The target is the bacillithiol biosynthesis deacetylase BshB2 from Paenibacillaceae.

Target sequence: MSEKIVVVLPHPDDEAFGISGTLAKMIAEGAHVTYACLTLGEMGRGLGKPPIANRLTLPHIRKQELIQSCQAIGIQDLRMLGFLDKTIEFEPKEIVDAAIRSIIHEVKPTLVFTFFPGYSVHPDHDATGASVIRVLSELPEDQRPAAWCVGFAHNMVEDNGEPDIEIDISDFLVQKRNSIAAHATQFQVSEMFGNEDIHSDEVKQRFGKERFWSYKFV

Starting minibinder sequence: QSITKAEVIEIIKESYNKVVEAYEKGELKKTLKELKKFGKKLKKLFKAAKDNPRLQKKVKYIKRQVKEMAEEVEEEIEEEEEEEEEQ

The two are predicted to dock like this:
Amino acid sequence: MSEKIVVVLPHPDDEAFGISGTLAKMIAEGAHVTYACLTLGEMGRGLGKPPIANRLTLPHIRKQELIQSCQAIGIQDLRMLGFLDKTIEFEPKEIVDAAIRSIIHEVKPTLVFTFFPGYSVHPDHDATGASVIRVLSELPEDQRPAAWCVGFAHNMVEDNGEPDIEIDISDFLVQKRNSIAAHATQFQVSEMFGNEDIHSDEVKQRFGKERFWSYKFV
Amino acid sequence: QSITKAEVIEIIKESYNKVVEAYEKGELKKTLKELKKFGKKLKKLFKAAKDNPRLQKKVKYIKRQVKEMAEEVEEEIEEEEEEEEEQ
Repeated sequence: MSEKIVVVLPHPDDEAFGISGTLAKMIAEGAHVTYACLTLGEMGRGLGKPPIANRLTLPHIRKQELIQSCQAIGIQDLRMLGFLDKTIEFEPKEIVDAAIRSIIHEVKPTLVFTFFPGYSVHPDHDATGASVIRVLSELPEDQRPAAWCVGFAHNMVEDNGEPDIEIDISDFLVQKRNSIAAHATQFQVSEMFGNEDIHSDEVKQRFGKERFWSYKFV
Repeated sequence: QSITKAEVIEIIKESYNKVVEAYEKGELKKTLKELKKFGKKLKKLFKAAKDNPRLQKKVKYIKRQVKEMAEEVEEEIEEEEEEEEEQ
């Protein structure tokens, strides 16, 4: 299958826990993925444990971590959009929308990944997801890609139901673990996977599936 | 004078980019100068954003990060000057 996919997320690491296995699987099946990351996570609190960054080196380090995560997933088309971490919700909507629209117009994807608007835990996530949905809503239905969203808010299921998409990524757990591990300033991969065999039933039960909501356009 | 959210964000982005550009070139004294300018602008932006508590809170957070950056750069400058004096 030769599918064109766009991923639109605000921070380095946003792809790692929820989407990386699905992307790796789709790339192995022949998909082309363009990943638009809006910021370099410049104002993030994670500096490594023990610290491997400071406030000035963090953007450069997170850029390299993001590149390494993309390499682990198999993403060859990474776009860094130059917005500043912690500020996306305050940008004029047309500025953010225009940057995303340009990528959507260029790539003409059949599938887009982002955050479900209003159901993440960070304002940058919600603003990014809202921008994607606005841009996709501008397209006629017969030209509009599907939008698969992640949502982390406690009320997501109550308000929107269970995720209606589930992807078995059991054969891509190495890629997922390596994507997570690339973000060394943000994650300690041993605390999440321990020393368990990546192919064990226990790891497959915890991490072998990725779930999404398909966004319902009006 | 009221200031828009867009103007606040543009000032922050411009000032931050100047700091990062100078730091990546290894120009530590220029980096510190730009950080001090950035801090002064953030103080003014905080006052100007008084009618938007969410924006004010974010400006305050960024101001704290800029203060930490300036302290880090001051330490780097002192270390370089000590090394040069030993030569």

All structures and binding outcomes described here are computational predictions, and none has been measured in an experiment.

## Round 1: position 58

The edit is Lys58 to Glu, in helix 3 of the binder, where the lysine lies against target Lys86 and Phe90. Predicted binding is essentially unchanged, and the starting design remains the parent sequence.

Glu58 keeps the Phe90 contact and forms a salt bridge with target Lys86, but it also sits near the negative charge of target Glu89. The attraction and repulsion may roughly cancel.

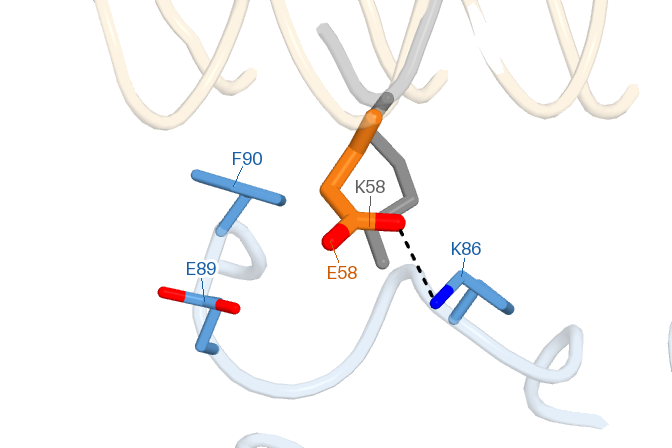
Binder Lys58 to Glu beside target Lys86, Glu89 and Phe90, with the old side chain in gray, the new one in orange and target residues in blue. These views use one predicted model apiece and draw its polar contacts as dashes; the text goes by what most predictions agree on, which may be fewer bonds.

## Round 2: positions 5 and 58

The binder takes two edits, Lys5 to Pro in helix 1 and Lys58 to Arg. Both lysines touch target Phe90, and Lys58 also meets target Lys86. The pair is predicted to boost binding and becomes part of the parent sequence.

Pro5 still rests on Phe90. Arg58 keeps the lysine's contacts and adds a hydrogen bond to the backbone of target Lys86 and a salt bridge with target Glu89. Its broad guanidinium group can engage several acceptors at once, a plausible source of the gain, although the proline's share cannot be separated.

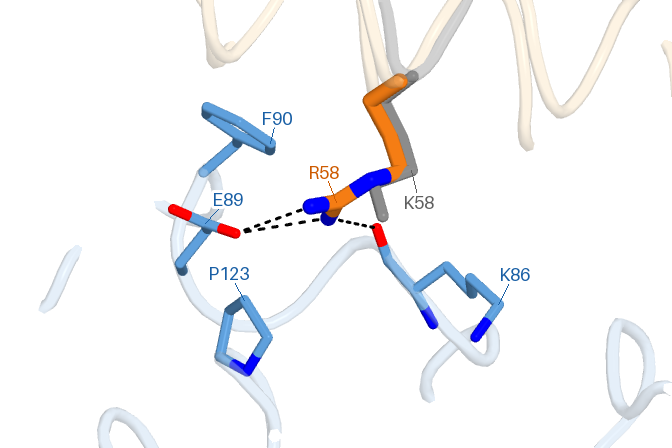
Binder Lys58 to Arg, with target Lys86, Glu89, Phe90 and Pro123.

## Round 3: position 16

Tyr16 to Val replaces a helix 1 side chain that spans target Glu42, Met43 and Leu84. The variant is a poorer predicted binder and is set aside.

Val16 only grazes Leu84, and binder Lys13 also loses its contact with that residue. A new hydrogen bond from binder Glu72 to the backbone of target Arg55 does not make up the difference. Valine is probably too short to cover the surface under the aromatic ring.

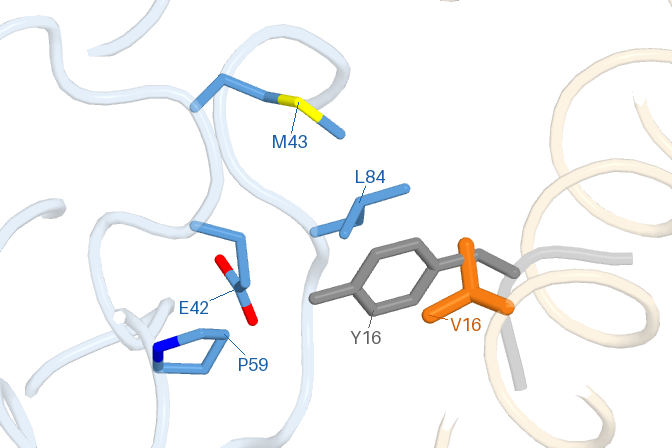
Binder Tyr16 to Val, with target Glu42, Met43, Pro59 and Leu84.

## Round 4: positions 9 and 69

This round combines Ile9 to Tyr in helix 1 with Met69 to Trp in helix 3. The isoleucine sits against target Thr87 and Phe90, and the methionine against target Arg55 and Leu56. The combination is predicted to be severely damaging, and neither edit is kept.

The binder can no longer be placed reliably on the target, so there are no new contacts to interpret. Bulky rings may overcrowd these sites, but either edit or both could be responsible.

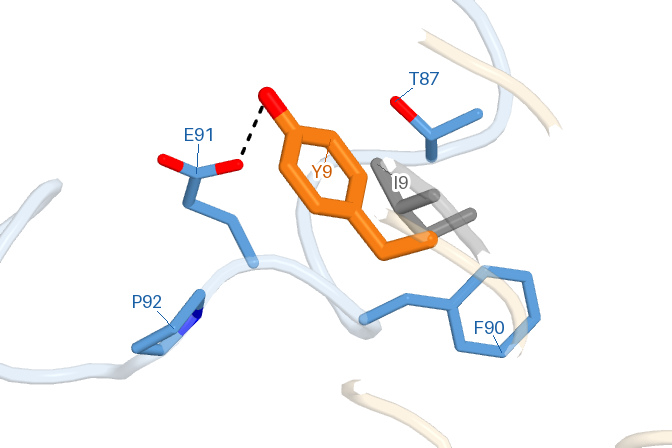
Binder Ile9 to Tyr, with target Thr87, Phe90, Glu91 and Pro92.

## Round 5: positions 5 and 58

The edits are Pro5 to Ala and Arg58 to Lys. The proline touches target Phe90, while the arginine engages target Lys86, Glu89 and Phe90. Predicted binding is reduced, so the parent sequence keeps Pro5 and Arg58.

Ala5 still meets Phe90. Lys58 lies against Lys86 and Phe90 but makes neither the backbone hydrogen bond nor the salt bridge. This fits the idea that arginine's polar contacts matter, though the two positions again change together.

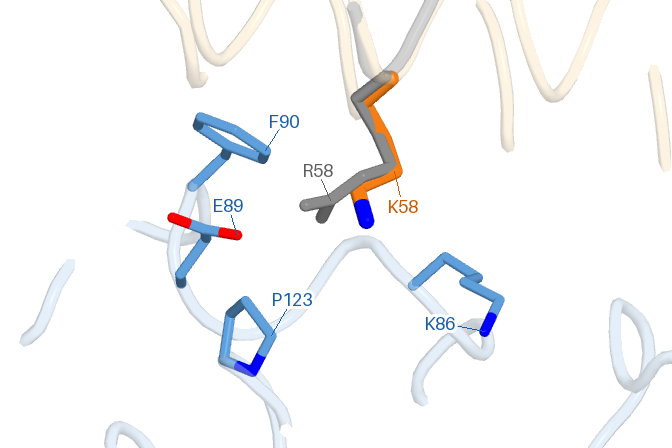
Binder Arg58 to Lys, with target Lys86, Glu89, Phe90 and Pro123.

## Round 6: positions 9 and 17

Ile9 to Val comes with Asn17 to Asp, both in helix 1. The isoleucine contacts target Thr87 and Phe90, and the asparagine has no lasting contact with the target. The edits are predicted to be tolerated, with no clear gain, and the parent sequence stands.

Val9 retains both contacts and also touches target Glu91, while Asp17 stays unengaged. A slightly smaller beta-branched side chain seems able to do the job of isoleucine.

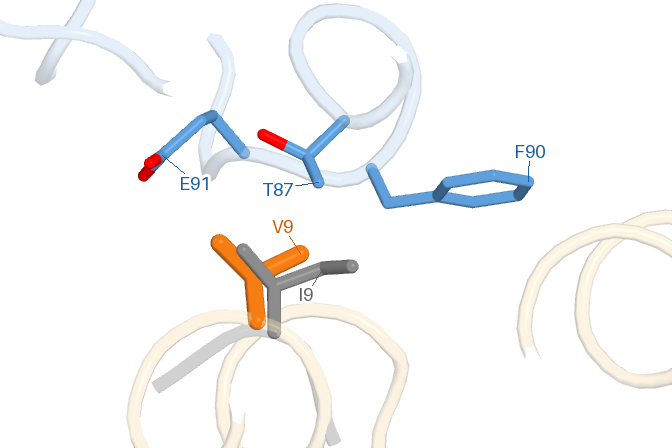
Binder Ile9 to Val, with target Thr87, Phe90 and Glu91.

## Round 7: positions 5 and 62

Pro5 to Met is paired with Ile62 to His in helix 3. The proline rests on target Phe90, and the isoleucine just brushes target Met43. Predicted binding is greatly reduced, and both edits are dropped.

Met5 keeps the Phe90 contact, and binder His62 and Tyr61 now press against Met43, so the contacts do not explain the loss. A polar imidazole may be unwelcome in a hydrophobic spot, or proline may matter to the start of helix 1. This round cannot distinguish the two.

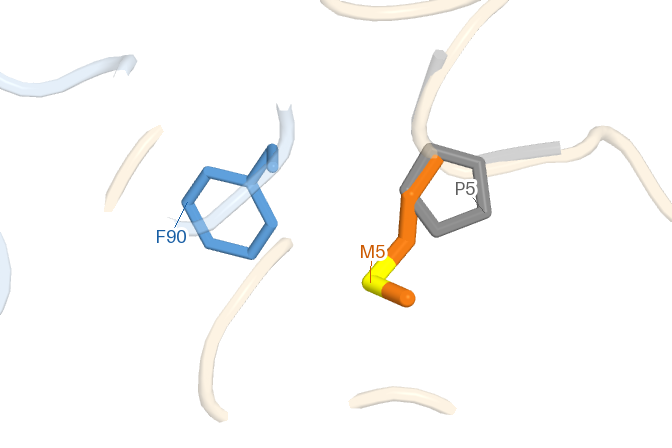
Binder Pro5 to Met, with target Phe90.

## Round 8: positions 16 and 54

The binder edits are Tyr16 to Ile and, in helix 3, Arg54 to Ala. The tyrosine covers target Glu42, Met43 and Leu84, and the arginine forms a salt bridge with target Glu89. Together they are predicted to diminish binding and are not carried forward.

Ile16 reaches only Leu84, and Ala54 touches target Phe90 with the salt bridge gone. The shrunken footprint at position 16 echoes round 3 and is a likely cause, although this pair alone does not establish it.

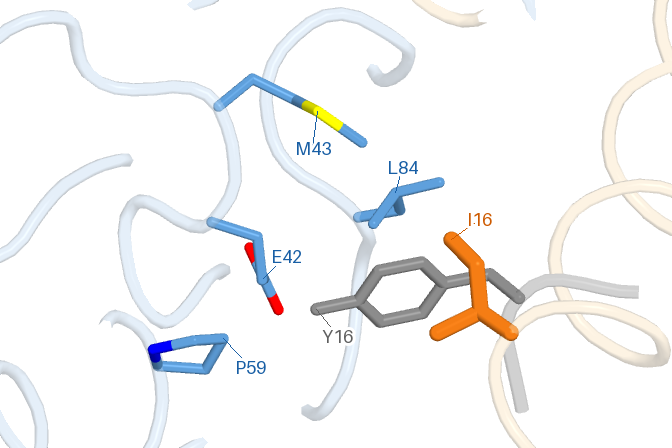
Binder Tyr16 to Ile, with target Glu42, Met43, Pro59 and Leu84.

## Round 9: position 6

The single edit is Ala6 to Ile, at a helix 1 position facing target Pro92. It is predicted to be harmful, and alanine stays.

Ile6 touches the same proline and gains no other partner, so the contacts offer no clear explanation. One possibility is that a methyl group lets the helix approach closely, whereas a branched side chain fits less comfortably.

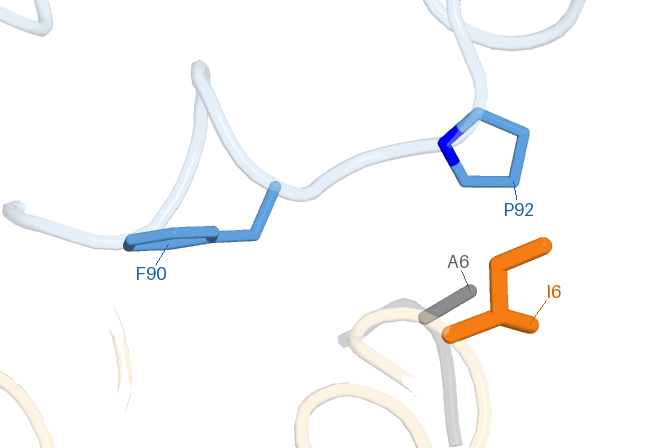
Binder Ala6 to Ile, with target Phe90 and Pro92.

## Round 10: position 9

Ile9 to Val now appears alone, at the site where the isoleucine meets target Thr87 and Phe90. The edit is predicted to be harmless but brings no advantage, so the parent sequence keeps Ile9.

As in round 6, valine contacts target Thr87, Phe90 and Glu91. The matching outcomes suggest that binder Asn17 to Asp has little effect either.

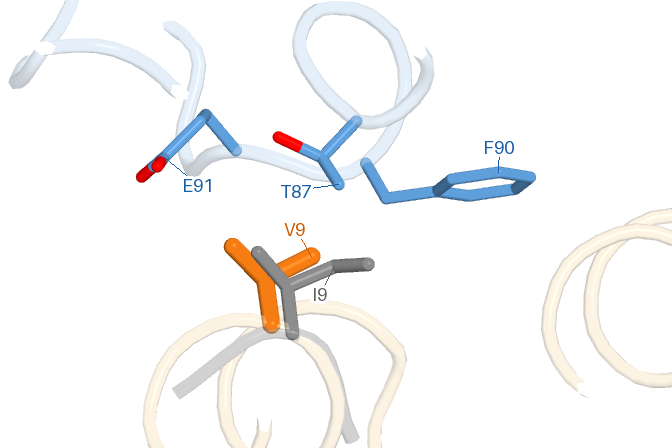
Binder Ile9 to Val, next to target Thr87, Phe90 and Glu91.

## Round 11: position 54

Arg54 to Ala is made by itself, replacing a binder side chain that pairs with target Glu89. Predicted binding is about the same, and the edit is not adopted.

Ala54 lies against target Phe90. The salt bridge appears dispensable, perhaps because binder Arg58 also pairs with Glu89. This points to Tyr16 to Ile as the main cause of the loss in round 8.

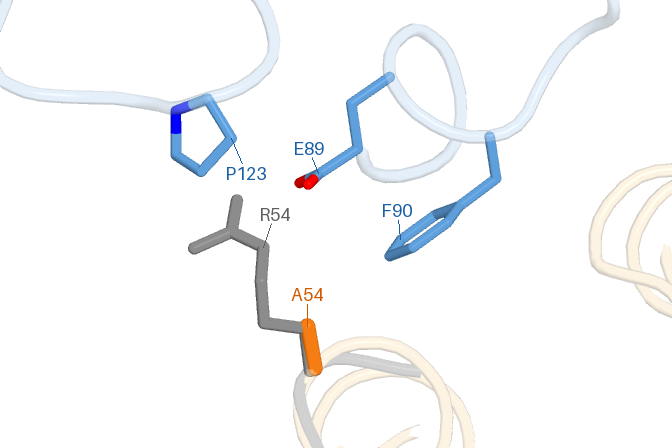
Binder Arg54 to Ala, with target Glu89, Phe90 and Pro123.

## Round 12: positions 54 and 61

Helix 3 receives Arg54 to Asn and Tyr61 to Trp. The arginine pairs with target Glu89, while the tyrosine hydrogen bonds to the backbone of target Met43 and leans on target Lys86. The result is a poorer predicted binder, and the parent sequence stands.

Asn54 touches target Phe90. Trp61 contacts Met43 and Lys86 without the hydrogen bond, and binder Gln65 loses its packing against target Arg55. Since position 54 tolerates alanine, suspicion falls on the larger ring and missing hydroxyl at position 61, though asparagine may have its own cost.

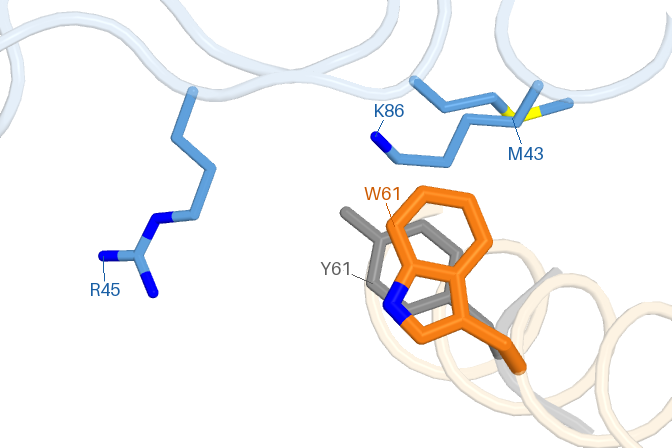
Binder Tyr61 to Trp, with target Met43, Arg45 and Lys86.

## Round 13: position 20

The edit is Val20 to Met in helix 1, where the valine makes no consistent contact with the target. Predicted binding is improved, and Met20 joins Pro5 and Arg58 in the parent sequence.

Met20 reaches target Leu56, and binder Val73 now settles against that leucine too. The longer, flexible side chain probably closes a gap, extending a hydrophobic cluster that already includes binder Tyr23 and Met69.

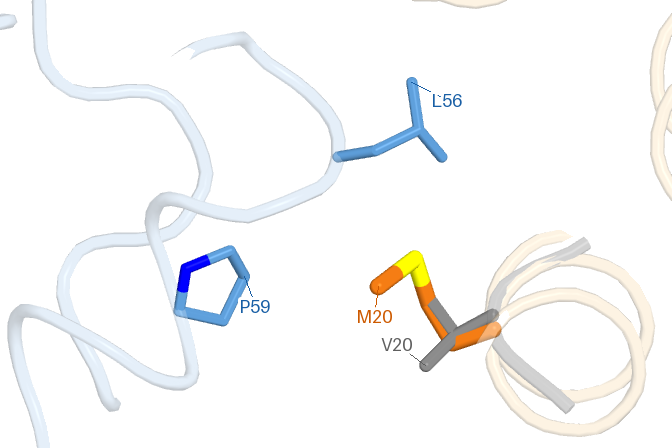
Binder Val20 to Met, with target Leu56 and Pro59.

## Round 14: position 55

Leu55 to Gln alters a helix 3 residue of the binder that lies against target Phe90. The edit is predicted to diminish binding and is discarded.

Gln55 still touches the ring, so the difference likely lies in the quality of the contact. A polar amide is costlier to shield from water than leucine's hydrocarbon side chain.

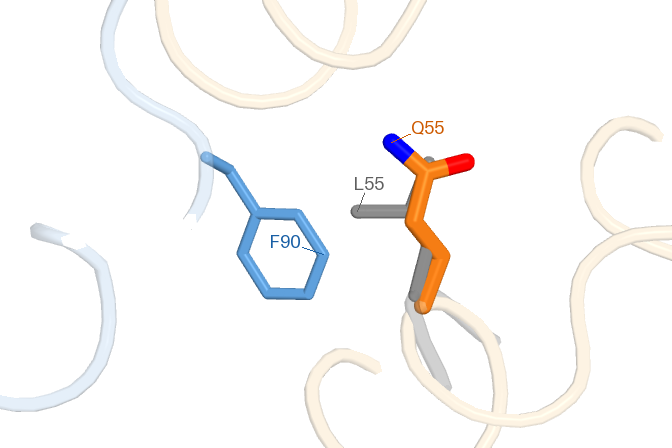
Binder Leu55 to Gln, with target Phe90.

## Round 15: position 55

Leu55 to Arg changes the same binder neighbor of target Phe90. It is predicted to be damaging, and leucine is retained.

The new arginine contacts Phe90, as binder Val8 now does. Binder Arg58 gains a contact with target Pro123 but loses its hydrogen bond to the Lys86 backbone, and binder Ala6 parts from target Pro92. The charged side chain seems to disturb the local fit. Together with round 14, this suggests that the position favors a nonpolar residue.

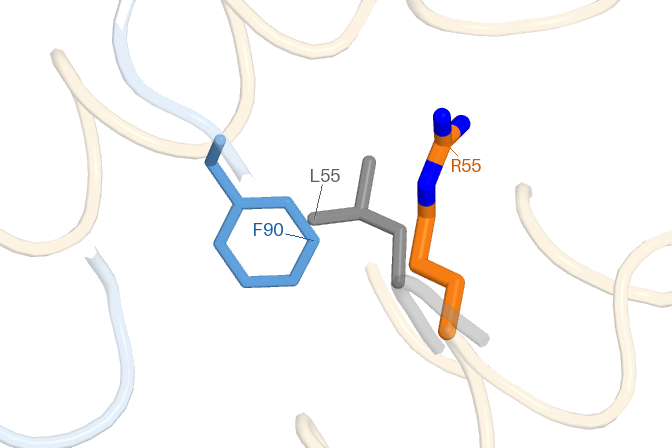
Binder Leu55 to Arg, with target Phe90.

## Round 16: positions 9 and 17

Ile9 to Val and Asn17 to Asp return, now in the parent sequence carrying Met20. The isoleucine touches target Thr87 and Phe90, and the asparagine has no stable target partner. Predicted binding is effectively unchanged, and neither edit is kept.

Val9 again contacts target Thr87, Phe90 and Glu91, and Asp17 finds no regular partner. The tolerance seen earlier appears to hold with Met20 present.

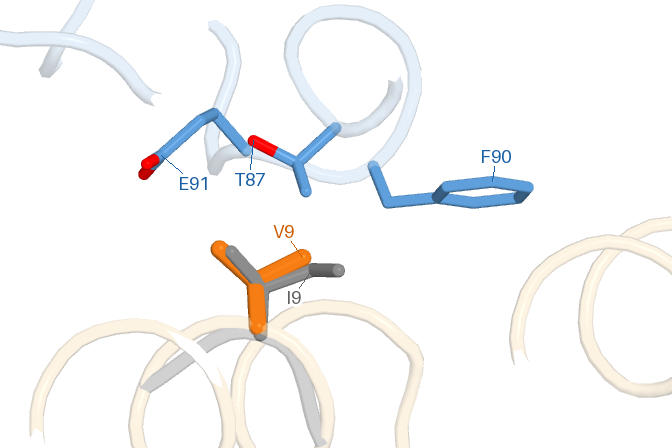
Binder Ile9 to Val, alongside target Thr87, Phe90 and Glu91.

## The final design and what the target favors

The best design carries Lys5 to Pro, Val20 to Met and Lys58 to Arg. It is a far better predicted binder than the starting design, and its interface is modelled with confidence.

Final sequence: QSITPAEVIEIIKESYNKVMEAYEKGELKKTLKELKKFGKKLKKLFKAAKDNPRLQKRVKYIKRQVKEMAEEVEEEIEEEEEEEEEQ

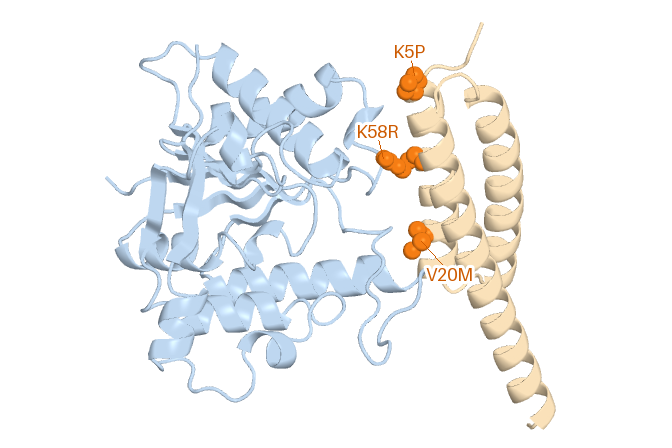
The whole final complex, with the target in pale blue, the binder in pale orange and the side chains that differ from the start as orange spheres.

The predictions favor a binder whose helices 1 and 3 supply nonpolar contacts around target Phe90 and Leu56. Near Phe90, that means leucine at binder position 55, isoleucine or valine at position 9, and a small alanine at position 6 against target Pro92. At Leu56, it means a hydrophobic side chain with methionine's reach at binder position 20, alongside Tyr23, Met69 and Val73.

Between these patches, the models favor binder Tyr16, whose ring spans target Glu42, Met43 and Leu84, and probably binder Tyr61, which hydrogen bonds to the Met43 backbone. Binder Arg58, favored together with Pro5, engages both the backbone of target Lys86 and the charge of target Glu89. Binder Lys13 pairs with target Glu91, and binder Gln65 and Glu68 engage target Arg55, but their importance is untested. The salt bridge from binder Arg54 appears optional.

The predictions argue against shorter aliphatic residues at binder position 16, polar or charged ones at 55, and added bulk at 6. The steepest predicted losses come from Tyr9 with Trp69 and from Met5 with His62, so both combinations are best avoided, even though the part played by each edit is unresolved.